Substitutions in an antibody Fv against an Allomuricauda DUF3127 domain-containing protein

The target is a DUF3127 domain-containing protein from Allomuricauda: MDIDIIGVVHHKGEIETFGQNGFQKATVTMMTVEQNPQYYPVELWQHNTDLLDDLEEGKNYKIRCGLRGRIGETQNGSRAFLSLVGWKVTPL

Starting Fv, numbered sequentially along each chain: VH: QVQLVQSGAEVKKPGASVKVSCKASGYTFKLHSVHWVRQAPGQGLEWMGWIKPKSGETNFAQIFQGRVTLTRDTSISTAYMDLNRLKSDDTAVYYCARTLRGVEPDPPYDKQVWGAGTTVTVSS VL: DIQMTQSPSSLSASVGDRVTITCQASQDIGYFVNWYQQQPGKAPKLLIYDTNRLDTGVPSRFSGSGSGTDFTFTISSLQPEDIGTYYCQQGYGTHTFGGGTKLEIK

Structure prediction before any mutation:
Amino acid sequence: MDIDIIGVVHHKGEIETFGQNGFQKATVTMMTVEQNPQYYPVELWQHNTDLLDDLEEGKNYKIRCGLRGRIGETQNGSRAFLSLVGWKVTPL
Amino acid sequence: QVQLVQSGAEVKKPGASVKVSCKASGYTFKLHSVHWVRQAPGQGLEWMGWIKPKSGETNFAQIFQGRVTLTRDTSISTAYMDLNRLKSDDTAVYYCARTLRGVEPDPPYDKQVWGAGTTVTVSS
Amino acid sequence: DIQMTQSPSSLSASVGDRVTITCQASQDIGYFVNWYQQQPGKAPKLLIYDTNRLDTGVPSRFSGSGSGTDFTFTISSLQPEDIGTYYCQQGYGTHTFGGGTKLEIK
């Protein structure tokens, strides 16, 4: 399932490395252009961290994201967690 | 048109080194990671490593650590693979490939592109 | 490095058949599997990236599925031009290939 996040790059995070196998991720915060802006953390995974070079803070983009949901265990039982995982960028 | 043009065939003796070049054209070289993959005669594909041309950052398969060096010259849009301490089982075709990037407009970014390969023969 | 165990090592099928090739990763690699076709004397060609996304220009008869450790590549209706060797590749950490599947037409 894919959705498009449309807005301005509010913050462009650094590439972070996780785990023993060196999983790479960066988070780009997208701000919608509307009266009450929404802020969406868009994650770029692995080879898609290369897309950071196509994103400039303050500029407008459409980022196509996969919805990645998972079940995680918490002290209060199972919970669903959602990530917006970007894989395609269109400058606007 | 996007192209990766690799240097010509090489014949080497055991213990020598080889440097294969991969010249890019038709796209912004520094924006696409370049991978190196080899294939020995009659064998499968073996990933060697990648380089990010903008930063120079590299990553290598464990079996090539300490023997392979990946570099680039962004001023001439060329990636290089150096393999040292050559052995007869390093005889292979060596390919460079650039990654696709999910950036519109899709052409020329939306497709993985490969060089034609460079044959390296290691024999005494 | 993460190992990719690909099966079968060779496969014979007729034009129009559904072809299925599998890969098993030595650890959970999420969805970071690519599939390649290589015809004799040619460079490899990417068909599928990130489990199920078709590279540009790749026919829709090619598809991929799976997650975690178990991944499947499918040709829905085999064509004569699909002869070649197929490889899976993990892109989670390093980018190791599976051993390949040689596909022949009966």

All structures and binding effects described here come from computation, not from measurement.

(1) The first candidate combines heavy-chain K52H with light-chain D50N. Heavy-chain Lys52 grazes target Ile15, Gln24, Thr49 and Asp50, and light-chain Asp50 hydrogen-bonds to target His47. The prediction for the pair is a large loss in affinity, so the starting design stays. The variant cannot be placed reliably on the target. Each substitution removes a charge at the interface, which may matter, but their effects cannot be separated.

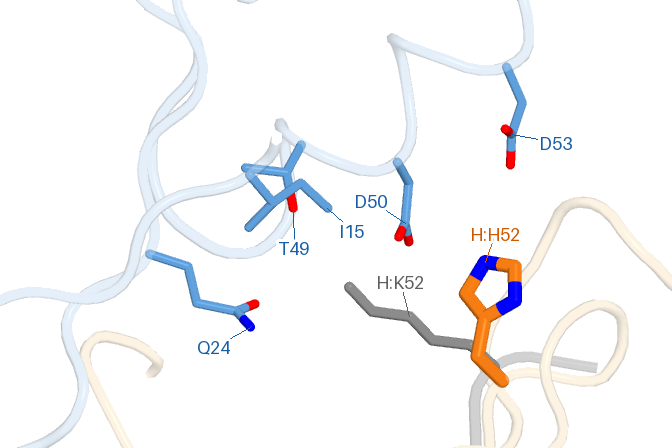
Heavy-chain K52H overlaid on the earlier pose, with the old side chain gray, the new one orange, and target Ile15, Gln24, Thr49, Asp50 and Asp53 blue. The close-ups each come from a single predicted structure, whose polar contacts are dashed; the description keeps to bonds found in a majority of the models.

(2) Heavy-chain L31K and light-chain F32N replace a leucine resting against target Asp53 and a phenylalanine lying against target Phe23, Trp45 and Gln46. In complex with the target, this variant is predicted to be affinity-enhancing, and it becomes the best design so far. Heavy-chain Lys31 forms a salt bridge with target Asp54, while light-chain Asn32 only skims the phenylalanine's former partners. Lysine plausibly suits this acidic helical patch better than leucine, although either substitution could be responsible.

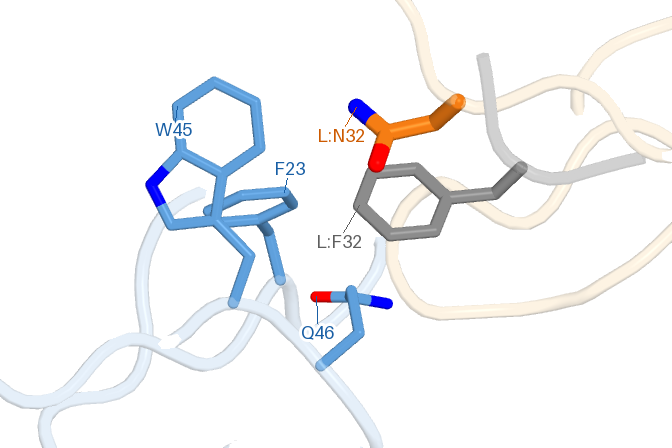
Light-chain F32N with target Phe23, Trp45 and Gln46.

(3) Heavy-chain K54G is paired with light-chain N52I. The CDR-H2 lysine lies against target Asp53 and forms a salt bridge with it, whereas the CDR-L2 asparagine only brushes target Arg68. In predicted affinity, the mutant looks like a long step backward and is set aside. Neither new residue keeps a stable contact with the target. Loss of the salt bridge is the likeliest cause, though the isoleucine may contribute.

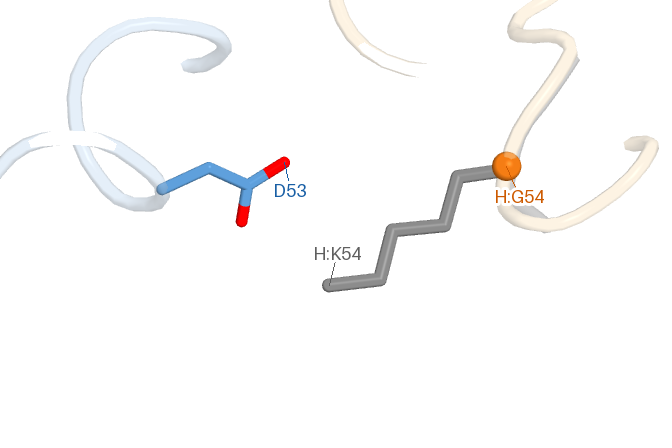
Heavy-chain K54G with target Asp53.

(4) Heavy-chain R101A shortens the CDR-H3 arginine that forms a salt bridge with target Asp54. Between R101A and the best design so far, the computed binding advantage goes to the latter by a wide margin. No dependable bound structure emerges for the variant. Because this substitution stands alone, the arginine itself appears important, probably for its charge and its reach toward the acidic patch.

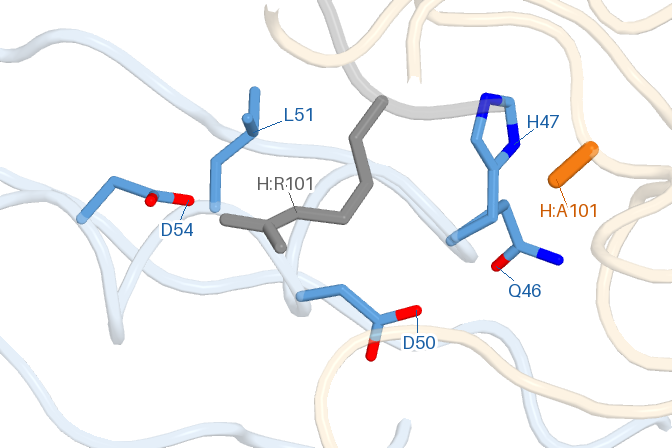
Heavy-chain R101A overlaid on the earlier pose, with target Gln46, His47, Asp50, Leu51 and Asp54.

(5) Heavy-chain L100I and G102L both fall in CDR-H3, where Leu100 lightly touches target His47 and Gly102 makes a backbone-to-backbone hydrogen bond with target Val89. The expected result is a loss in affinity, and neither is kept. Ile100 remains a marginal contact, while Leu102 preserves the backbone bond and leans on target Trp87 and Lys88. Heavy-chain Lys52 also gains a salt bridge with target Asp50. These added contacts do not explain the decline.

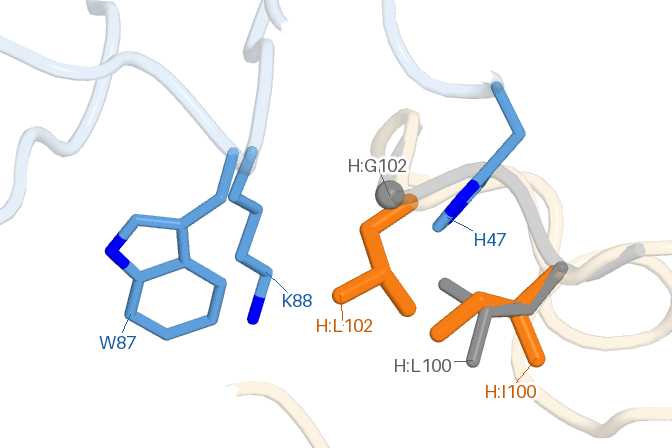
Heavy-chain G102L and L100I with target His47, Trp87 and Lys88.

(6) Light-chain N32F returns phenylalanine to CDR-L1, where the asparagine only skims target Phe23, Trp45 and Gln46. For the modelled complex, the reversion is affinity-reducing, so Asn32 stays. The ring again sits against those residues, and other contacts return, including that of light-chain Tyr31 with target Trp45, but heavy-chain Thr99 loses its packing against target His47. This comparison isolates a preference for asparagine over phenylalanine. The bulky ring may shift how the neighboring loops settle.

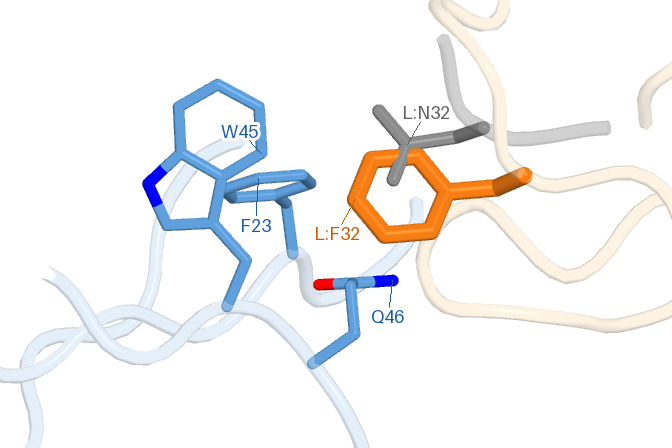
Light-chain N32F with target Phe23, Trp45 and Gln46.

(7) Light-chain G30S alters a CDR-L1 glycine that has no consistent contact with the target. The mutant looks like an improvement in predicted binding and becomes the best design so far. Ser30 just reaches target Trp45. So light a contact hardly accounts for the gain, and serine may also help by making the loop less flexible.

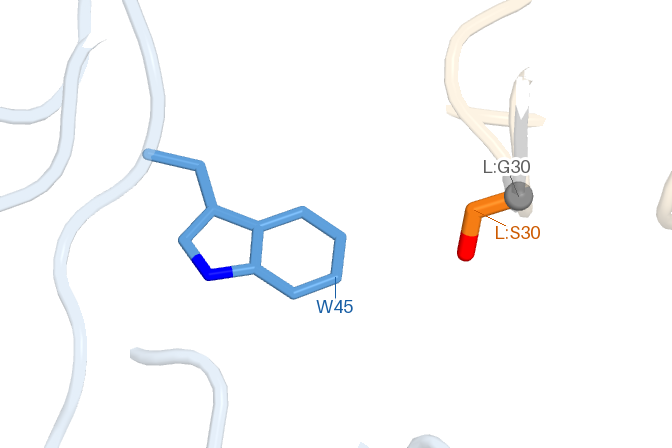
Light-chain G30S with target Trp45.

(8) Heavy-chain E104H accompanies light-chain Y92H. The glutamate forms a salt bridge with target Lys88, hydrogen-bonds to target Thr90 and pairs its backbone with that of target Val89, while the tyrosine rests on target Phe23. In computed binding, the best design so far keeps the advantage over this candidate. Heavy-chain His104 retains the backbone bond, but trades the salt bridge for a hydrogen bond and loses the hydrogen bond to Thr90. Light-chain His92 still meets Phe23. The missing negative charge opposite Lys88 is a plausible cause, though it is not tested alone.

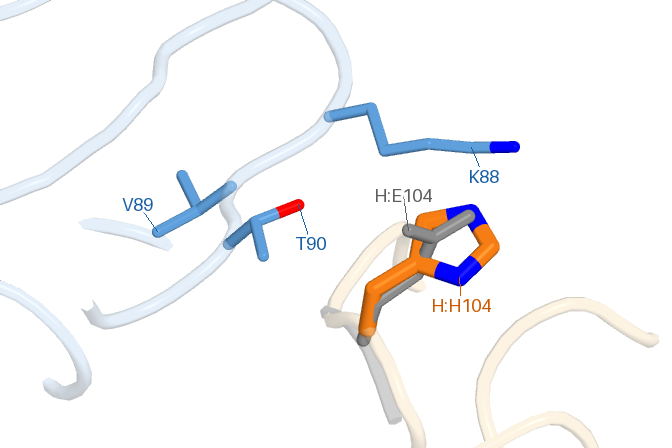
Heavy-chain E104H with target Lys88, Val89 and Thr90.

(9) Heavy-chain T99Y and L100A change adjacent residues facing target His47, which Thr99 presses against and Leu100 only grazes. The prediction is a loss in affinity, and the pair is dropped. Tyr99 and Ala100 contact His47 much as their predecessors do, so the contacts offer no explanation. Redistributing bulk near the base of CDR-H3 may disturb the loop.

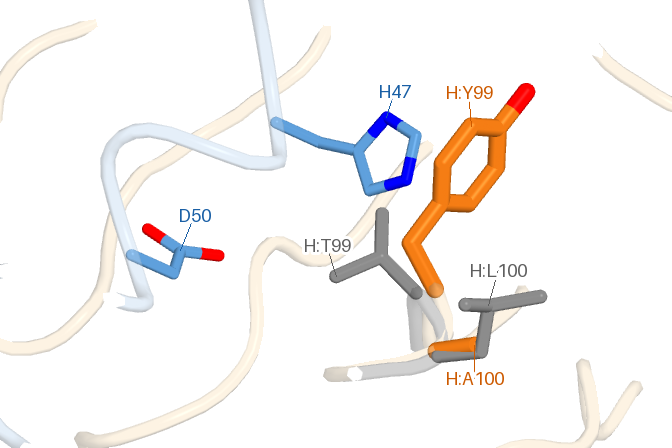
Heavy-chain T99Y and L100A with target His47 and Asp50.

(10) This candidate carries heavy-chain V103P with light-chain Y31F and N32F. The valine lies against target Asp54, the tyrosine against target Arg68, and the asparagine loosely beside target Phe23, Trp45 and Gln46. The combination is predicted to be strongly affinity-reducing and is discarded. Its position on the target is too uncertain to assign contacts. N32F is already unfavorable alone, and proline may additionally distort the CDR-H3 segment that pairs with target Val89. The cost of removing the tyrosine hydroxyl is unknown.

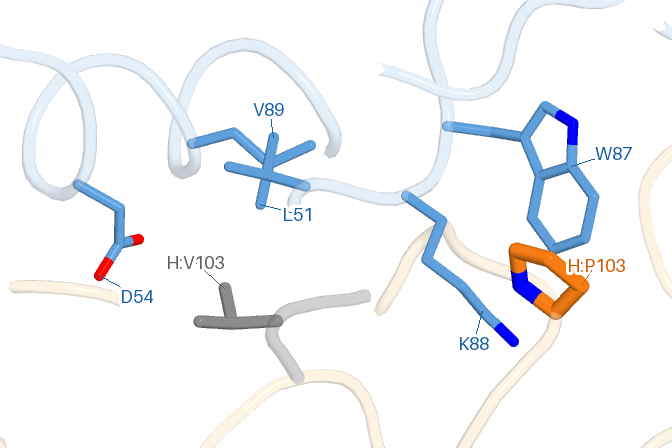
Heavy-chain V103P overlaid on the earlier pose, with target Leu51, Asp54, Trp87, Lys88 and Val89.

(11) Light-chain S30G, G93I and T94D are made together. Ser30 brushes target Trp45, Gly93 sits loosely by target Asn21, Gly22, Phe23 and Gln46, and Thr94 rests against Asn21 and shares a backbone hydrogen bond with it. The mutant looks like a step backward in modelled affinity and is not retained. Ile93 now contacts Asn21, but Gly30 and Asp94 have no lasting partner on the target. Undoing the favorable G30S and losing the backbone bond may both contribute.

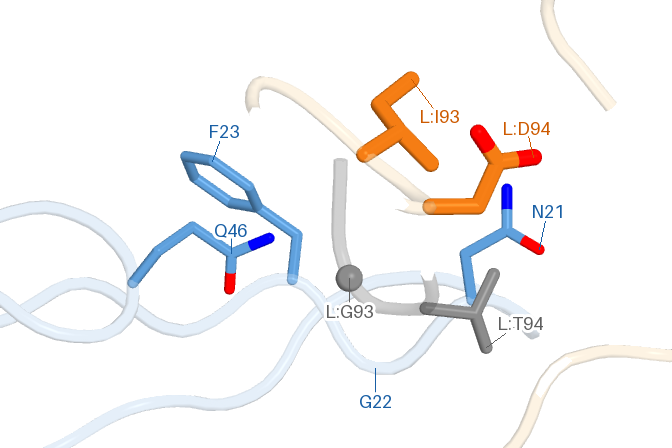
Light-chain G93I and T94D with target Asn21, Gly22, Phe23 and Gln46.

(12) Light-chain Y31L and R53L both lie near target Arg68. Tyr31 rests against it, while Arg53 sits close to its like charge, forms a salt bridge with target Asp2 and lies against target Trp87. The predicted binding advantage remains heavily with the best design so far. The variant has no trustworthy placement on the target. Any relief of charge repulsion is presumably outweighed by loss of the salt bridge, the aromatic contact with Arg68, or both.

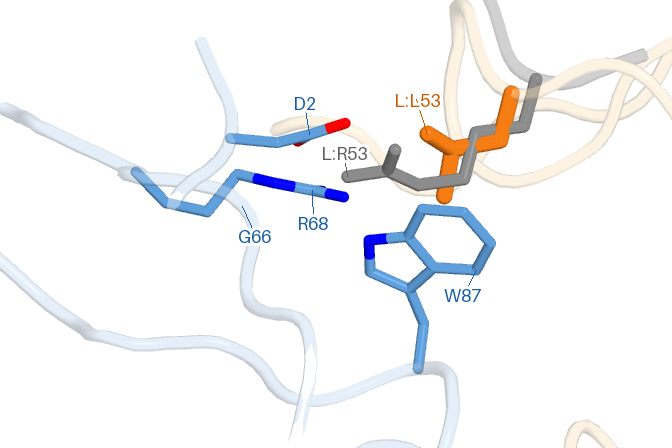
Light-chain R53L with target Asp2, Gly66, Arg68 and Trp87.

(13) Light-chain N32S and H95Y replace the asparagine that skims target Phe23, Trp45 and Gln46 and a CDR-L3 histidine with no stable target contact. The expected result is a gain in affinity, and both are carried forward. Tyr95 lies against target Gln46 and hydrogen-bonds to it and to the backbone of target His47, while Ser32 only grazes Trp45. Light-chain Tyr49 and Tyr92 gain packing against target Trp87 and Trp45, respectively, although hydrogen bonds to target Gln24 and Asn21 are lost. The longer reach of tyrosine probably helps, and the smaller serine may make room for its neighbors.

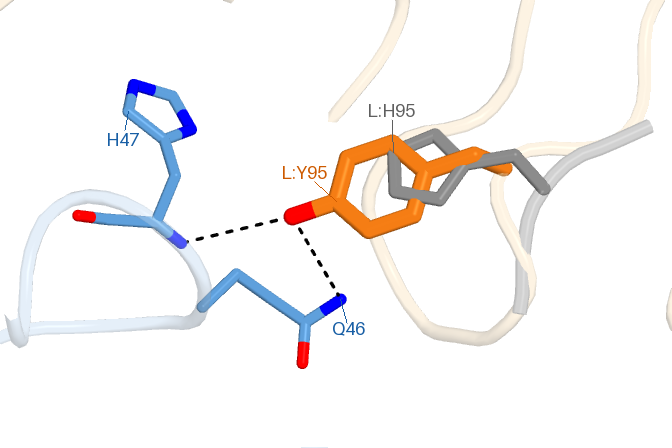
Light-chain H95Y with target Gln46 and His47.

(14) Heavy-chain V103I joins light-chain N52K and G91S. The valine contacts target Asp54, the asparagine has no steady partner, and the glycine backbone hydrogen-bonds to target Gln46. In the computed complex, this variant is affinity-enhancing, and it becomes the best design so far. Heavy-chain Ile103 keeps the Asp54 contact and extends to target Val89 and Pro91. Light-chain Lys52 brushes target Met1, and light-chain Ser91 preserves the backbone bond. Elsewhere, light-chain Ser32 and Asp50 engage target Arg68, and heavy-chain Thr99 hydrogen-bonds to target Asp50. Fuller hydrophobic packing and these polar contacts may explain the gain, but no single substitution can be credited.

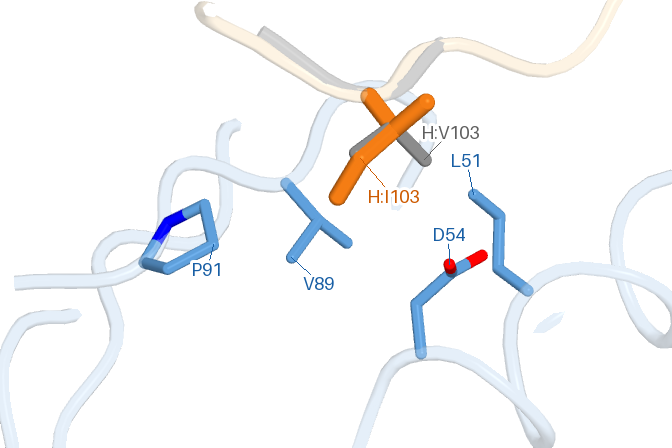
Heavy-chain V103I with target Leu51, Asp54, Val89 and Pro91.

(15) Heavy-chain G102K changes the glycine whose backbone pairs with target Val89. In predicted affinity, the mutant looks about even with the best design so far, and glycine stays. Lys102 keeps the backbone bond and lies along target Trp87 and Lys88, while heavy-chain Ile103 loses contact with target Pro91. These changes may cancel. The result also suggests that merely having a side chain at this position does not account for the loss in candidate 5.

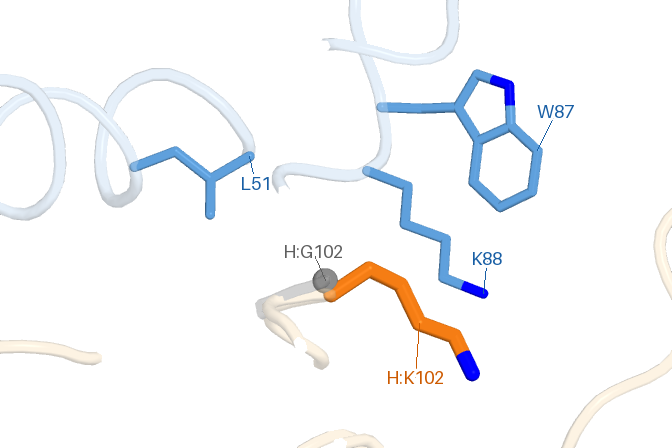
Heavy-chain G102K with target Leu51, Trp87 and Lys88.

The best design overall is candidate 14: VH: QVQLVQSGAEVKKPGASVKVSCKASGYTFKKHSVHWVRQAPGQGLEWMGWIKPKSGETNFAQIFQGRVTLTRDTSISTAYMDLNRLKSDDTAVYYCARTLRGIEPDPPYDKQVWGAGTTVTVSS VL: DIQMTQSPSSLSASVGDRVTITCQASQDISYSVNWYQQQPGKAPKLLIYDTKRLDTGVPSRFSGSGSGTDFTFTISSLQPEDIGTYYCQQSYGTYTFGGGTKLEIK

It differs from the start by heavy-chain L31K and V103I and light-chain G30S, F32S, N52K, G91S and H95Y. Its interface is modelled with confidence, and it is predicted to bind far better than the starting Fv.

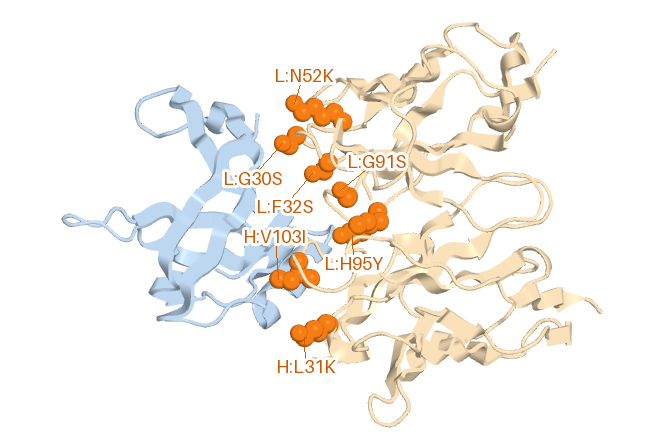
The final complex, with the target pale blue, the binder pale orange and the side chains that differ from the start as orange spheres.

The predictions favor long, positively charged side chains opposite target Asp50, Asp53 and Asp54, supplied by heavy-chain Lys31, Lys52, Lys54 and Arg101. The evidence is most direct for Arg101. Along the target strand from Trp87 to Pro91, they favor a CDR-H3 whose backbone pairs with Val89, with a branched hydrophobic residue at heavy-chain 103 and an acidic one at 104 facing target Lys88.

On the light chain, the favored pattern is small polar residues at 30 and 32, Tyr31 and Asp50 beside target Arg68, and Arg53 reaching target Asp2 and Trp87. In CDR-L3, Tyr92 covers target Phe23 and Trp45, Thr94 meets target Asn21, and Tyr95 hydrogen-bonds to target Gln46 and His47.

The predictions disfavor phenylalanine at light-chain 32 and variants that remove salt-bridging charges. Tyrosine at heavy-chain 99, leucine at 102, proline at 103 and aspartate at light-chain 94 also warrant caution, though each appears only alongside other substitutions. Added contact alone does not reliably improve predicted binding to this target.